Researcher: A phenylalanine on a strand stands out at this site, between an acidic loop and a helix carrying lysine and arginine. The target is a NERD domain-containing protein from Deinococcus, possibly just one domain of it.

Target sequence: MTIARVPSTYITSAPQTPFLRSVRFEENLYTLSDDWFIREDITVGRYTLDYVLVSSFGVFSLLPQKRSGVVHQQGDQIFVNNDRQAQAIQNAWHATQALEQVLGTRVHPVLVYRELASRTQEPSGVVGRRGYTAEAAESPEQTHWKAQGTLITSWEHLPEALGTFPHRVLGGLDVAHFCKQLRRYRQ

Starting minibinder: SDEAEFERLYRAIERLTRNPESPEDARLRDEYFREMEAVLDRFDPEDRALYREVFDRLAARVAAASQ

Predicted structure:
């Protein structure tokens, strides 16, 4: 059985203002296979999670970010437009840990940005020509990142980013159990 | 409860699928699937939708294992 939702881009031909929510970009949630259950508007204590995903691959808390930008990574630190995303990661973990506590299972935080582009990380020093040429010729655009146990991606590349969890760690009854538990926390 | 009955049948089907297939096991597994369908019909709509997805994924797994 498939998820019986048509993305709004297939239904509407009217122009949309470029602004309102990120609803248009969130349509990519509904391109996920029927392995994925989507739960919306989950509130645990003081934390509201716009989306929680449940599948045989695990439980995921999605934390939408209203920002777009160019990403680079230095070690375990992620930058968007040269702004360190440490607070976003910390906030994601606080909400995720609250959800882990009530579900009793591991939950994976995912920061989902409106649009991201990668910045090729330049080696220090002057060997940039060699690094630029080799990397530019052979490297595809990076679509997701991991830092501090947090997955970082965009709505466009969310399905690809979720594919980095390839192991089925939950059985079908576990998935049903968590989906039912999440009903207790719906808005 | 209907949920407990569904889960019992689910686990019974898993056990039968683990073993080499006999005609008796295949027949029993088909009967358990029919019983699960009847349990699904007794669920309220929200539970029915959820457990229908669980049922369909189990059925697909069983079909793959039988090839």
């Amino acid at each position: 059985m498939t998820i019986a939702r048509v993305p709004s881009t297939y239904i509407t031909s009217a122009p949309q203002t470029p602004f309102l929510r990120s609803v248009r970009f969130e349509e990519n949630l509904y391109t996920l296979s029927d392995d994925w259950f989507i739960r919306e508007d989950i509130t645990v204590g003081r934390y509201t999670l716009d989306y929680v995903l449940v599948s045989s691959f695990g439980v995921f808390s999605l934390l939408p970010q209203k920002r777009s930008g160019v990403v680079h990574q230095q070690g375990d630190q992620i930058f968007v437009n040269n702004d360190r995303q440490a607070q976003a990661i910390q906030n994601a973990w606080h909400a995720t840990q609250a959800l882990e506590q009530v579900l009793g299972t591991r939950v994976h935080p995912v920061l989902v940005y409106r649009e991201l582009a990668s910045r090729t990380q330049e080696p220090s020093g002057v060997v940039g020509r060699r690094g630029y040429t080799a990397e530019a010729a052979e490297s595809p655009e990076q679509t997701h990142w991991k830092a501090q146990g947090t997955l970082i991606t965009s709505w466009e590349h969310l399905p690809e980013a979720l594919g980095t969890f390839p192991h089925r760690v939950l059985g079908g009854l576990d998935v049903a159990h968590f989906c039912k538990q999440l009903r207790r926390y719906r808005q | 409860s209907d949920e407990a009955e569904f889960e019992r049948l689910y686990r019974a089907i898993e056990r039968l699928t683990r073993n080499p297939e006999s005609p008796e096991d295949a027949r029993l597994r088909d009967e358990y699937f029919r019983e699960m369908e009847a349990v699904l019909d007794r669920f309220d709509p929200e539970d029915r939708a959820l457990y229908r997805e669980v049922f369909d994924r189990l059925a697909a797994r069983v079909a793959a294992a039988s090839q």

Modeller: That residue is the target's Phe37. The binder's third helix lies across it and target Ala176, Cys179 and Lys180, while its first helix covers target Leu173. Every structure and binding effect here is computed, not measured. Each mutant is compared with the parent, the best binder so far.

Researcher: Binding after E46Q/L50F/Y51F?

Modeller: Predicted far down. In the parent, Glu46 pairs with target Arg183 and Arg186, Leu50 nestles among target Phe37, Ala176, Cys179 and Lys180, and Tyr51 rests on Ala176 and Lys180. The mutant removes a charge, adds bulk and drops a hydroxyl. It has no reliable placement, and the causes can't be separated.

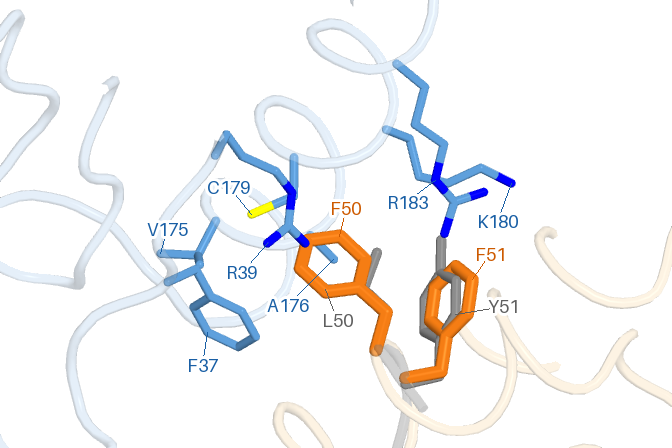
L50F and Y51F overlaid on the parent's pose near target Phe37, Ala176 and Lys180, with old side chains gray, new ones orange and target residues blue. Here and below, any dashes link polar atoms that lie close in one sampled model; the text follows the consensus of the predictions, so the two can differ.

Researcher: Does E21Q make the binder stick better?

Modeller: No, predicted binding stays roughly where it was. Neither side chain at this loop position keeps contact with the target, so the parent stays.

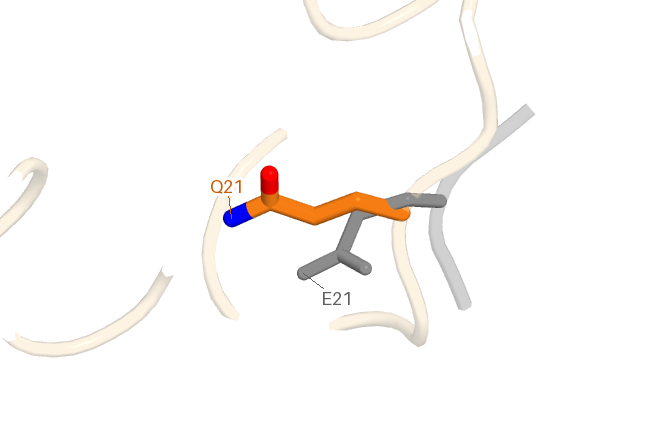
E21Q, with no target residue near enough to draw.

Researcher: Is A38V a gain or a loss?

Modeller: A predicted loss. Neither residue at this second-helix position engages the target. Binder Val54 gains contact with target Ala176, but Glu46 loses target Arg186 and Tyr51 loses target Lys180. The branched valine may shift how the helices sit together.

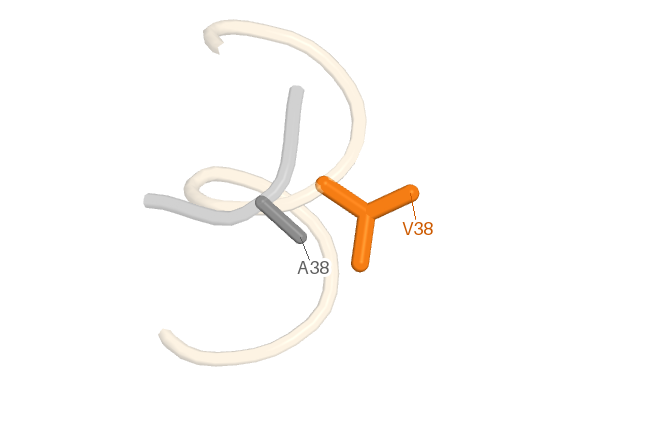
A38V, with no target residue within drawing range.

Researcher: How would you classify R11Y/L50P/E53D?

Modeller: Severely detrimental to predicted affinity. Arg11 lies against target Leu173 in the parent, and Leu50 and Glu53 against target Phe37. The mutant finds no dependable binding mode. Proline disrupts helices, making it a suspect, though it isn't tested alone.

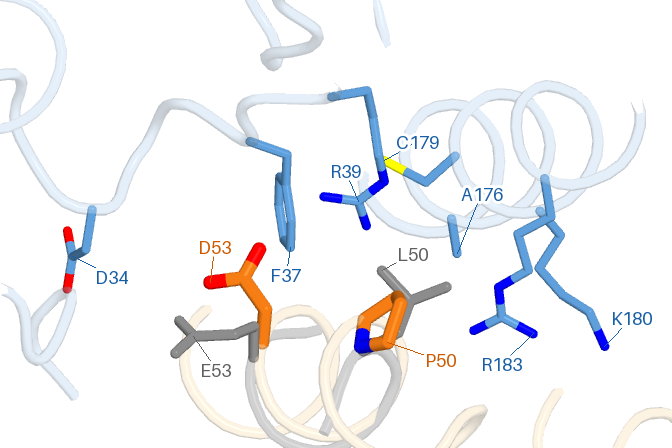
L50P and E53D overlaid on the parent's pose near target Asp34, Phe37 and Cys179.

Researcher: Binding after E7Y/Y51D/R57Y?

Modeller: Sharply down in the prediction. The parent's Glu7 touches target Leu173, and its Arg57 hydrogen-bonds to the backbone of target Asp34 and Asp35. Replacing Tyr51 puts a charge where a ring covered target Ala176, which could be costly, but the mutant's position is too uncertain to tell.

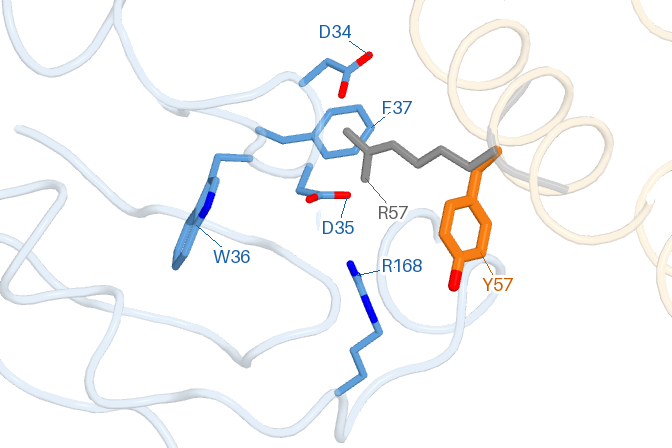
R57Y overlaid on the parent's pose near target Asp34, Asp35 and Arg168.

Researcher: Does D47H/D56S improve the hold?

Modeller: No, it makes predicted binding worse, and the binder docks differently. Asp47 forms salt bridges with target Lys180 and Arg183, whereas histidine keeps no contact. Position 56 is away from the target either way, so the lost bridges are the likelier cause.

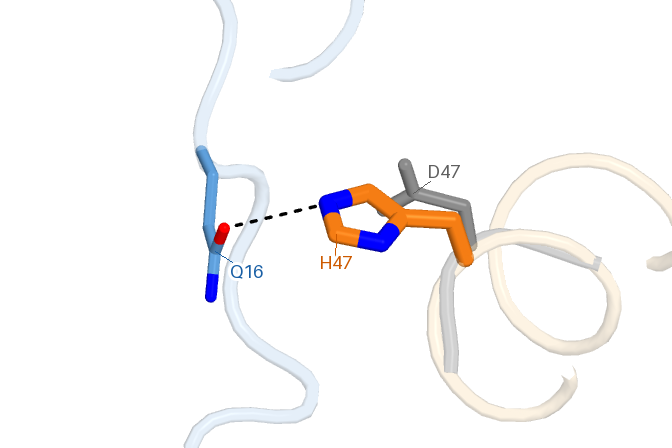
D47H near target Gln16, with the parent overlaid on the new pose.

Researcher: Gain or loss for L50W?

Modeller: A large predicted loss, with no trustworthy pose. Leucine fits between target Phe37 and the helix bearing Ala176 and Cys179. Tryptophan's double ring probably needs more room than that.

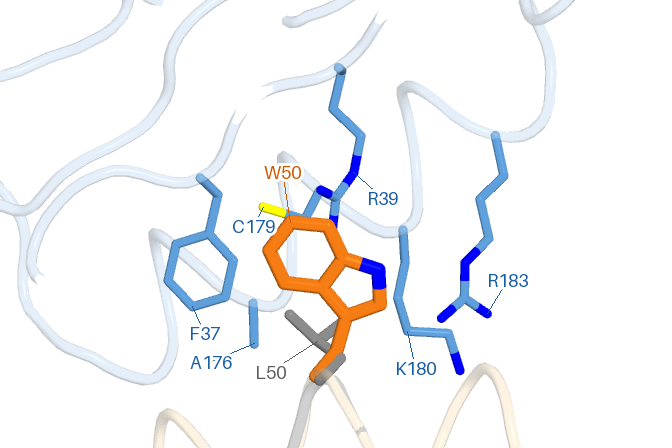
L50W overlaid on the parent's pose near target Phe37, Ala176 and Cys179.

Researcher: And how does L50F rate by itself?

Modeller: Strongly detrimental, as modelled. Leucine's contacts again give way to an uncertain placement. Phenylalanine is hydrophobic too, so shape seems to matter. This mutation alone could account for the first mutant's result.

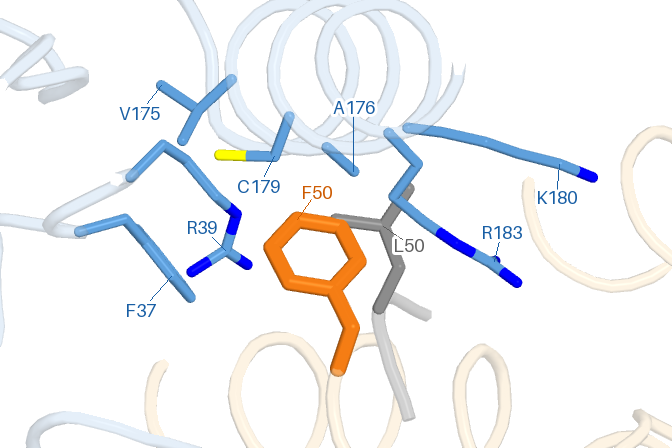
L50F near target Phe37, Ala176 and Cys179.

Researcher: Binding after R57H?

Modeller: Flat, by prediction. Histidine keeps arginine's hydrogen bonds to the backbone of target Asp34 and Asp35, and still touches Asp35 and Phe37, adding Asp34. Another hydrogen-bond donor apparently serves here. The starting design remains the parent.

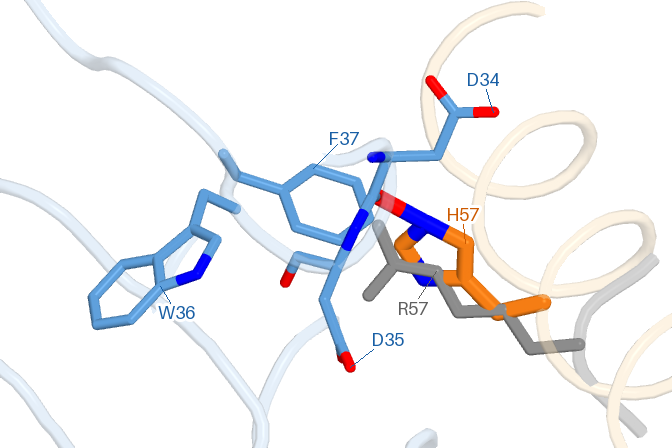
R57H near target Asp34, Asp35 and Phe37.

Researcher: Does E7A/R61D tighten binding?

Modeller: Yes, predicted binding improves, and this becomes the parent. Ala7 touches target Leu173 as glutamate did, without a charge beside that greasy side chain. Position 61 makes no lasting contact before or after. Binder Tyr10 gains a hydrogen bond to the backbone of target Gly172, and Val54 settles against that glycine. Meanwhile binder Glu46 and Arg57 lose their backbone hydrogen bonds, and Arg57 nears the like-charged target Arg168. Neither mutation can take sole credit.

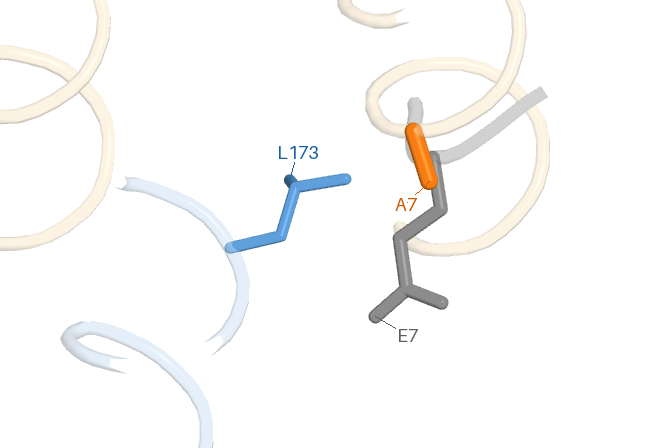
E7A beside target Leu173.

Researcher: Is Y10V a gain or a loss?

Modeller: A computed loss. Valine still touches target Leu173 but cannot make tyrosine's hydrogen bond to Gly172, and binder Arg11 comes off Leu173 too. The longer aromatic side chain seems to cover this patch better.

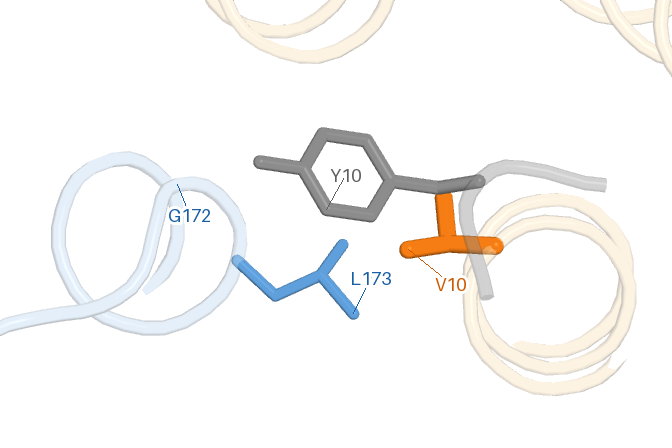
Y10V beside target Gly172 and Leu173.

Researcher: Where do you class Y10N/E46R/L50Y?

Modeller: Heavily detrimental in the prediction, with no credible pose. It removes the ring on target Leu173, sets a positive charge where Glu46 paired with target Arg183 and Arg186, and puts another aromatic in Leu50's place. Any of these might contribute.

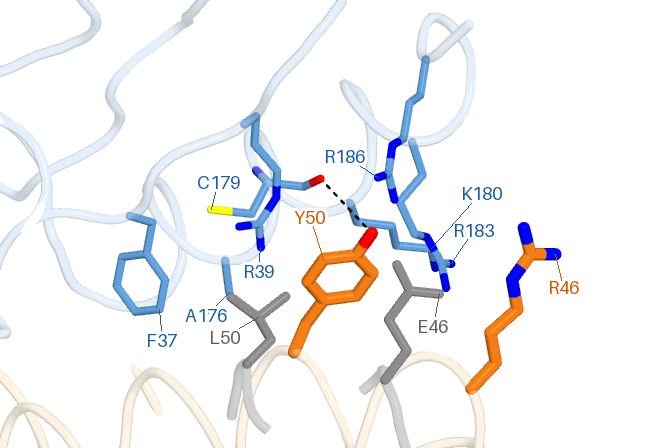
L50Y and E46R near target Phe37, Arg183 and Arg186.

Researcher: Binding after E53R?

Modeller: Predicted up, and the mutation is kept. Glutamate sits uncomfortably close to target Asp34, another negative charge. Arginine preserves the contact with target Phe37 and hydrogen-bonds to the backbone of Asp34 and Trp36. Relieved repulsion and the new bonds probably both help.

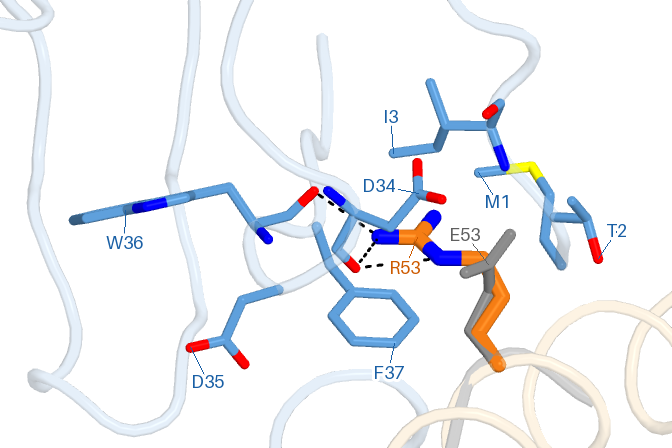
E53R near target Asp34, Trp36 and Phe37.

Researcher: Does D47E/A49T/L50E stick better?

Modeller: No, modelled binding is much worse. Glu47 keeps the salt bridge to target Lys180 but not Arg183, and position 49 stays out of contact. Glu50 pairs with target Arg39 and Arg183 and still touches Phe37 and Cys179, but gives up Ala176 and Lys180. Binder Tyr10 loses its hydrogen bond, and Tyr51 its contact with Lys180. New salt bridges apparently don't repay the lost packing.

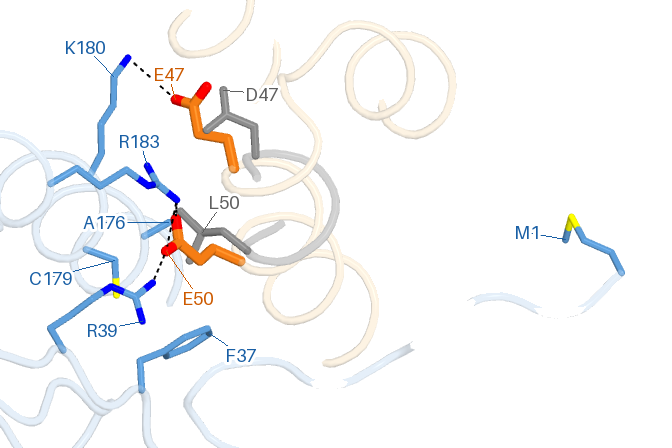
L50E and D47E near target Phe37, Arg39, Lys180 and Arg183.

Researcher: Gain or loss for F33M/M36V/A60R?

Modeller: A predicted gain, and all three carry forward. Ala60 doesn't reach the target, but arginine forms salt bridges with target Asp34 and Asp35. That is the most visible explanation, although binder positions 33 and 36, which stay off the interface, could act through the fold.

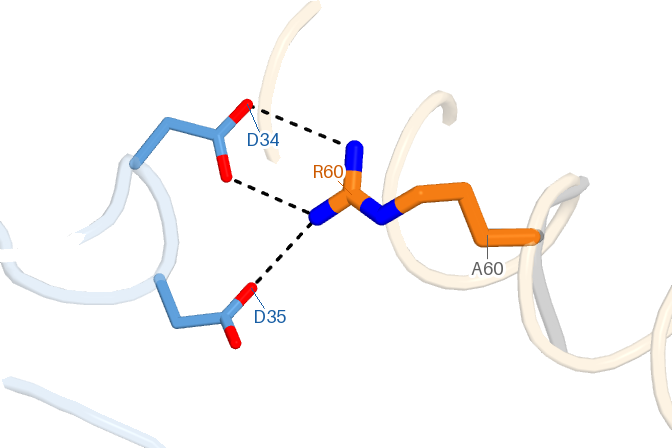
A60R beside target Asp34 and Asp35.

Researcher: How would you classify E3D/R57Y?

Modeller: Detrimental to expected affinity. Asp3 retains glutamate's salt bridge to target Lys180. In this parent, Arg57 pairs with target Asp35. Tyrosine still touches Asp35 and swaps repulsion from target Arg168 for a hydrogen bond, but forfeits the salt bridge. Binder Tyr51 also slips off Lys180. The charge pair may be worth more, though neither mutation is isolated.

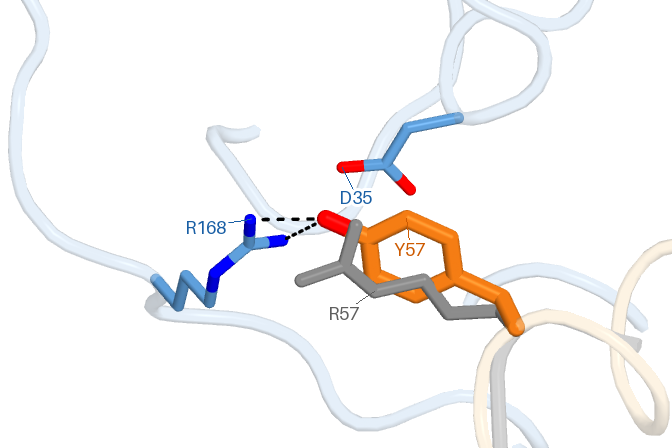
R57Y beside target Asp35 and Arg168.

Researcher: Binding after Y10L/E46H?

Modeller: Predicted steeply down. Leu10 still touches target Leu173, and His46 still touches target Arg183, but Glu46's salt bridges to Arg183 and Arg186 are gone. Their loss plausibly matters, as may removing the ring at position 10.

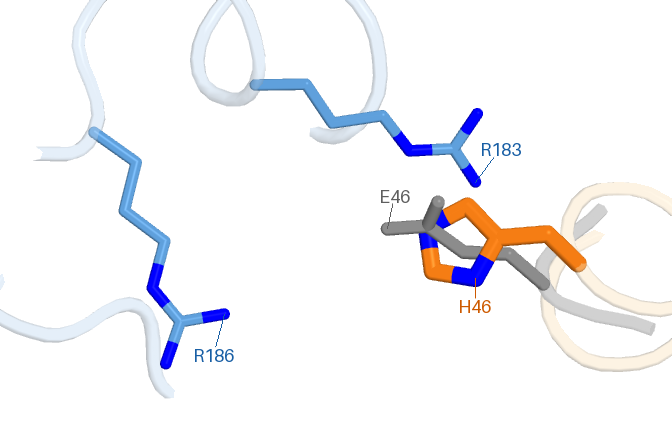
E46H beside target Arg183 and Arg186.

Researcher: Which design comes out best?

Modeller: The one carrying E7A/F33M/M36V/E53R/A60R/R61D. Its predicted binding is far better than the starting design's, and its interface is modelled with confidence.

Final sequence: SDEAEFARLYRAIERLTRNPESPEDARLRDEYMREVEAVLDRFDPEDRALYRRVFDRLARDVAAASQ

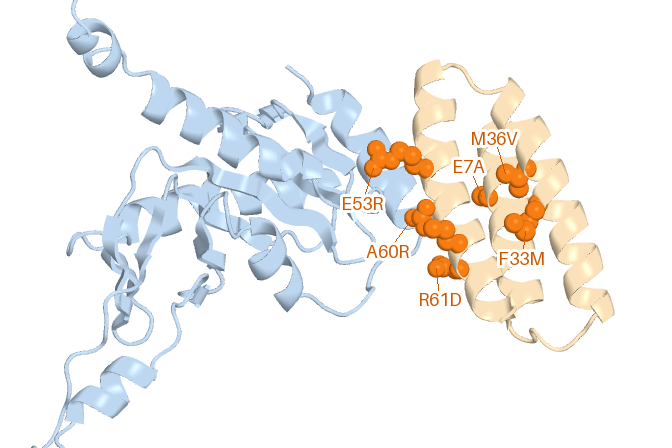
The final complex, with the target pale blue, the binder pale orange and side chains that differ from the start as orange spheres.

Researcher: What does this target want from a binder?

Modeller: The predictions favor a snug hydrophobic center with matching charges on either side. Leucine at binder position 50 fits among target Phe37, Ala176, Cys179 and Lys180, supported by Tyr51 and Val54. Binder Phe6, Ala7, Tyr10 and Arg11 cover target Leu173, with tyrosine preferred over valine at 10 even though its hydrogen bond is absent from the final model.

Acidic side chains at binder positions 3, 46 and 47 suit the target's basic patch of Lys180, Arg183 and Arg186. Arginines at 53, 57 and 60 suit the loop around target Asp34 and Asp35, with histidine tolerated at 57 in the starting design.

The predictions argue against aromatic rings at 50 and, from combined mutants, against proline or a charge there and against losing the acids at 46 and 47. They also disfavor an acid facing target Asp34, and valine at binder position 38, although it lies off the interface.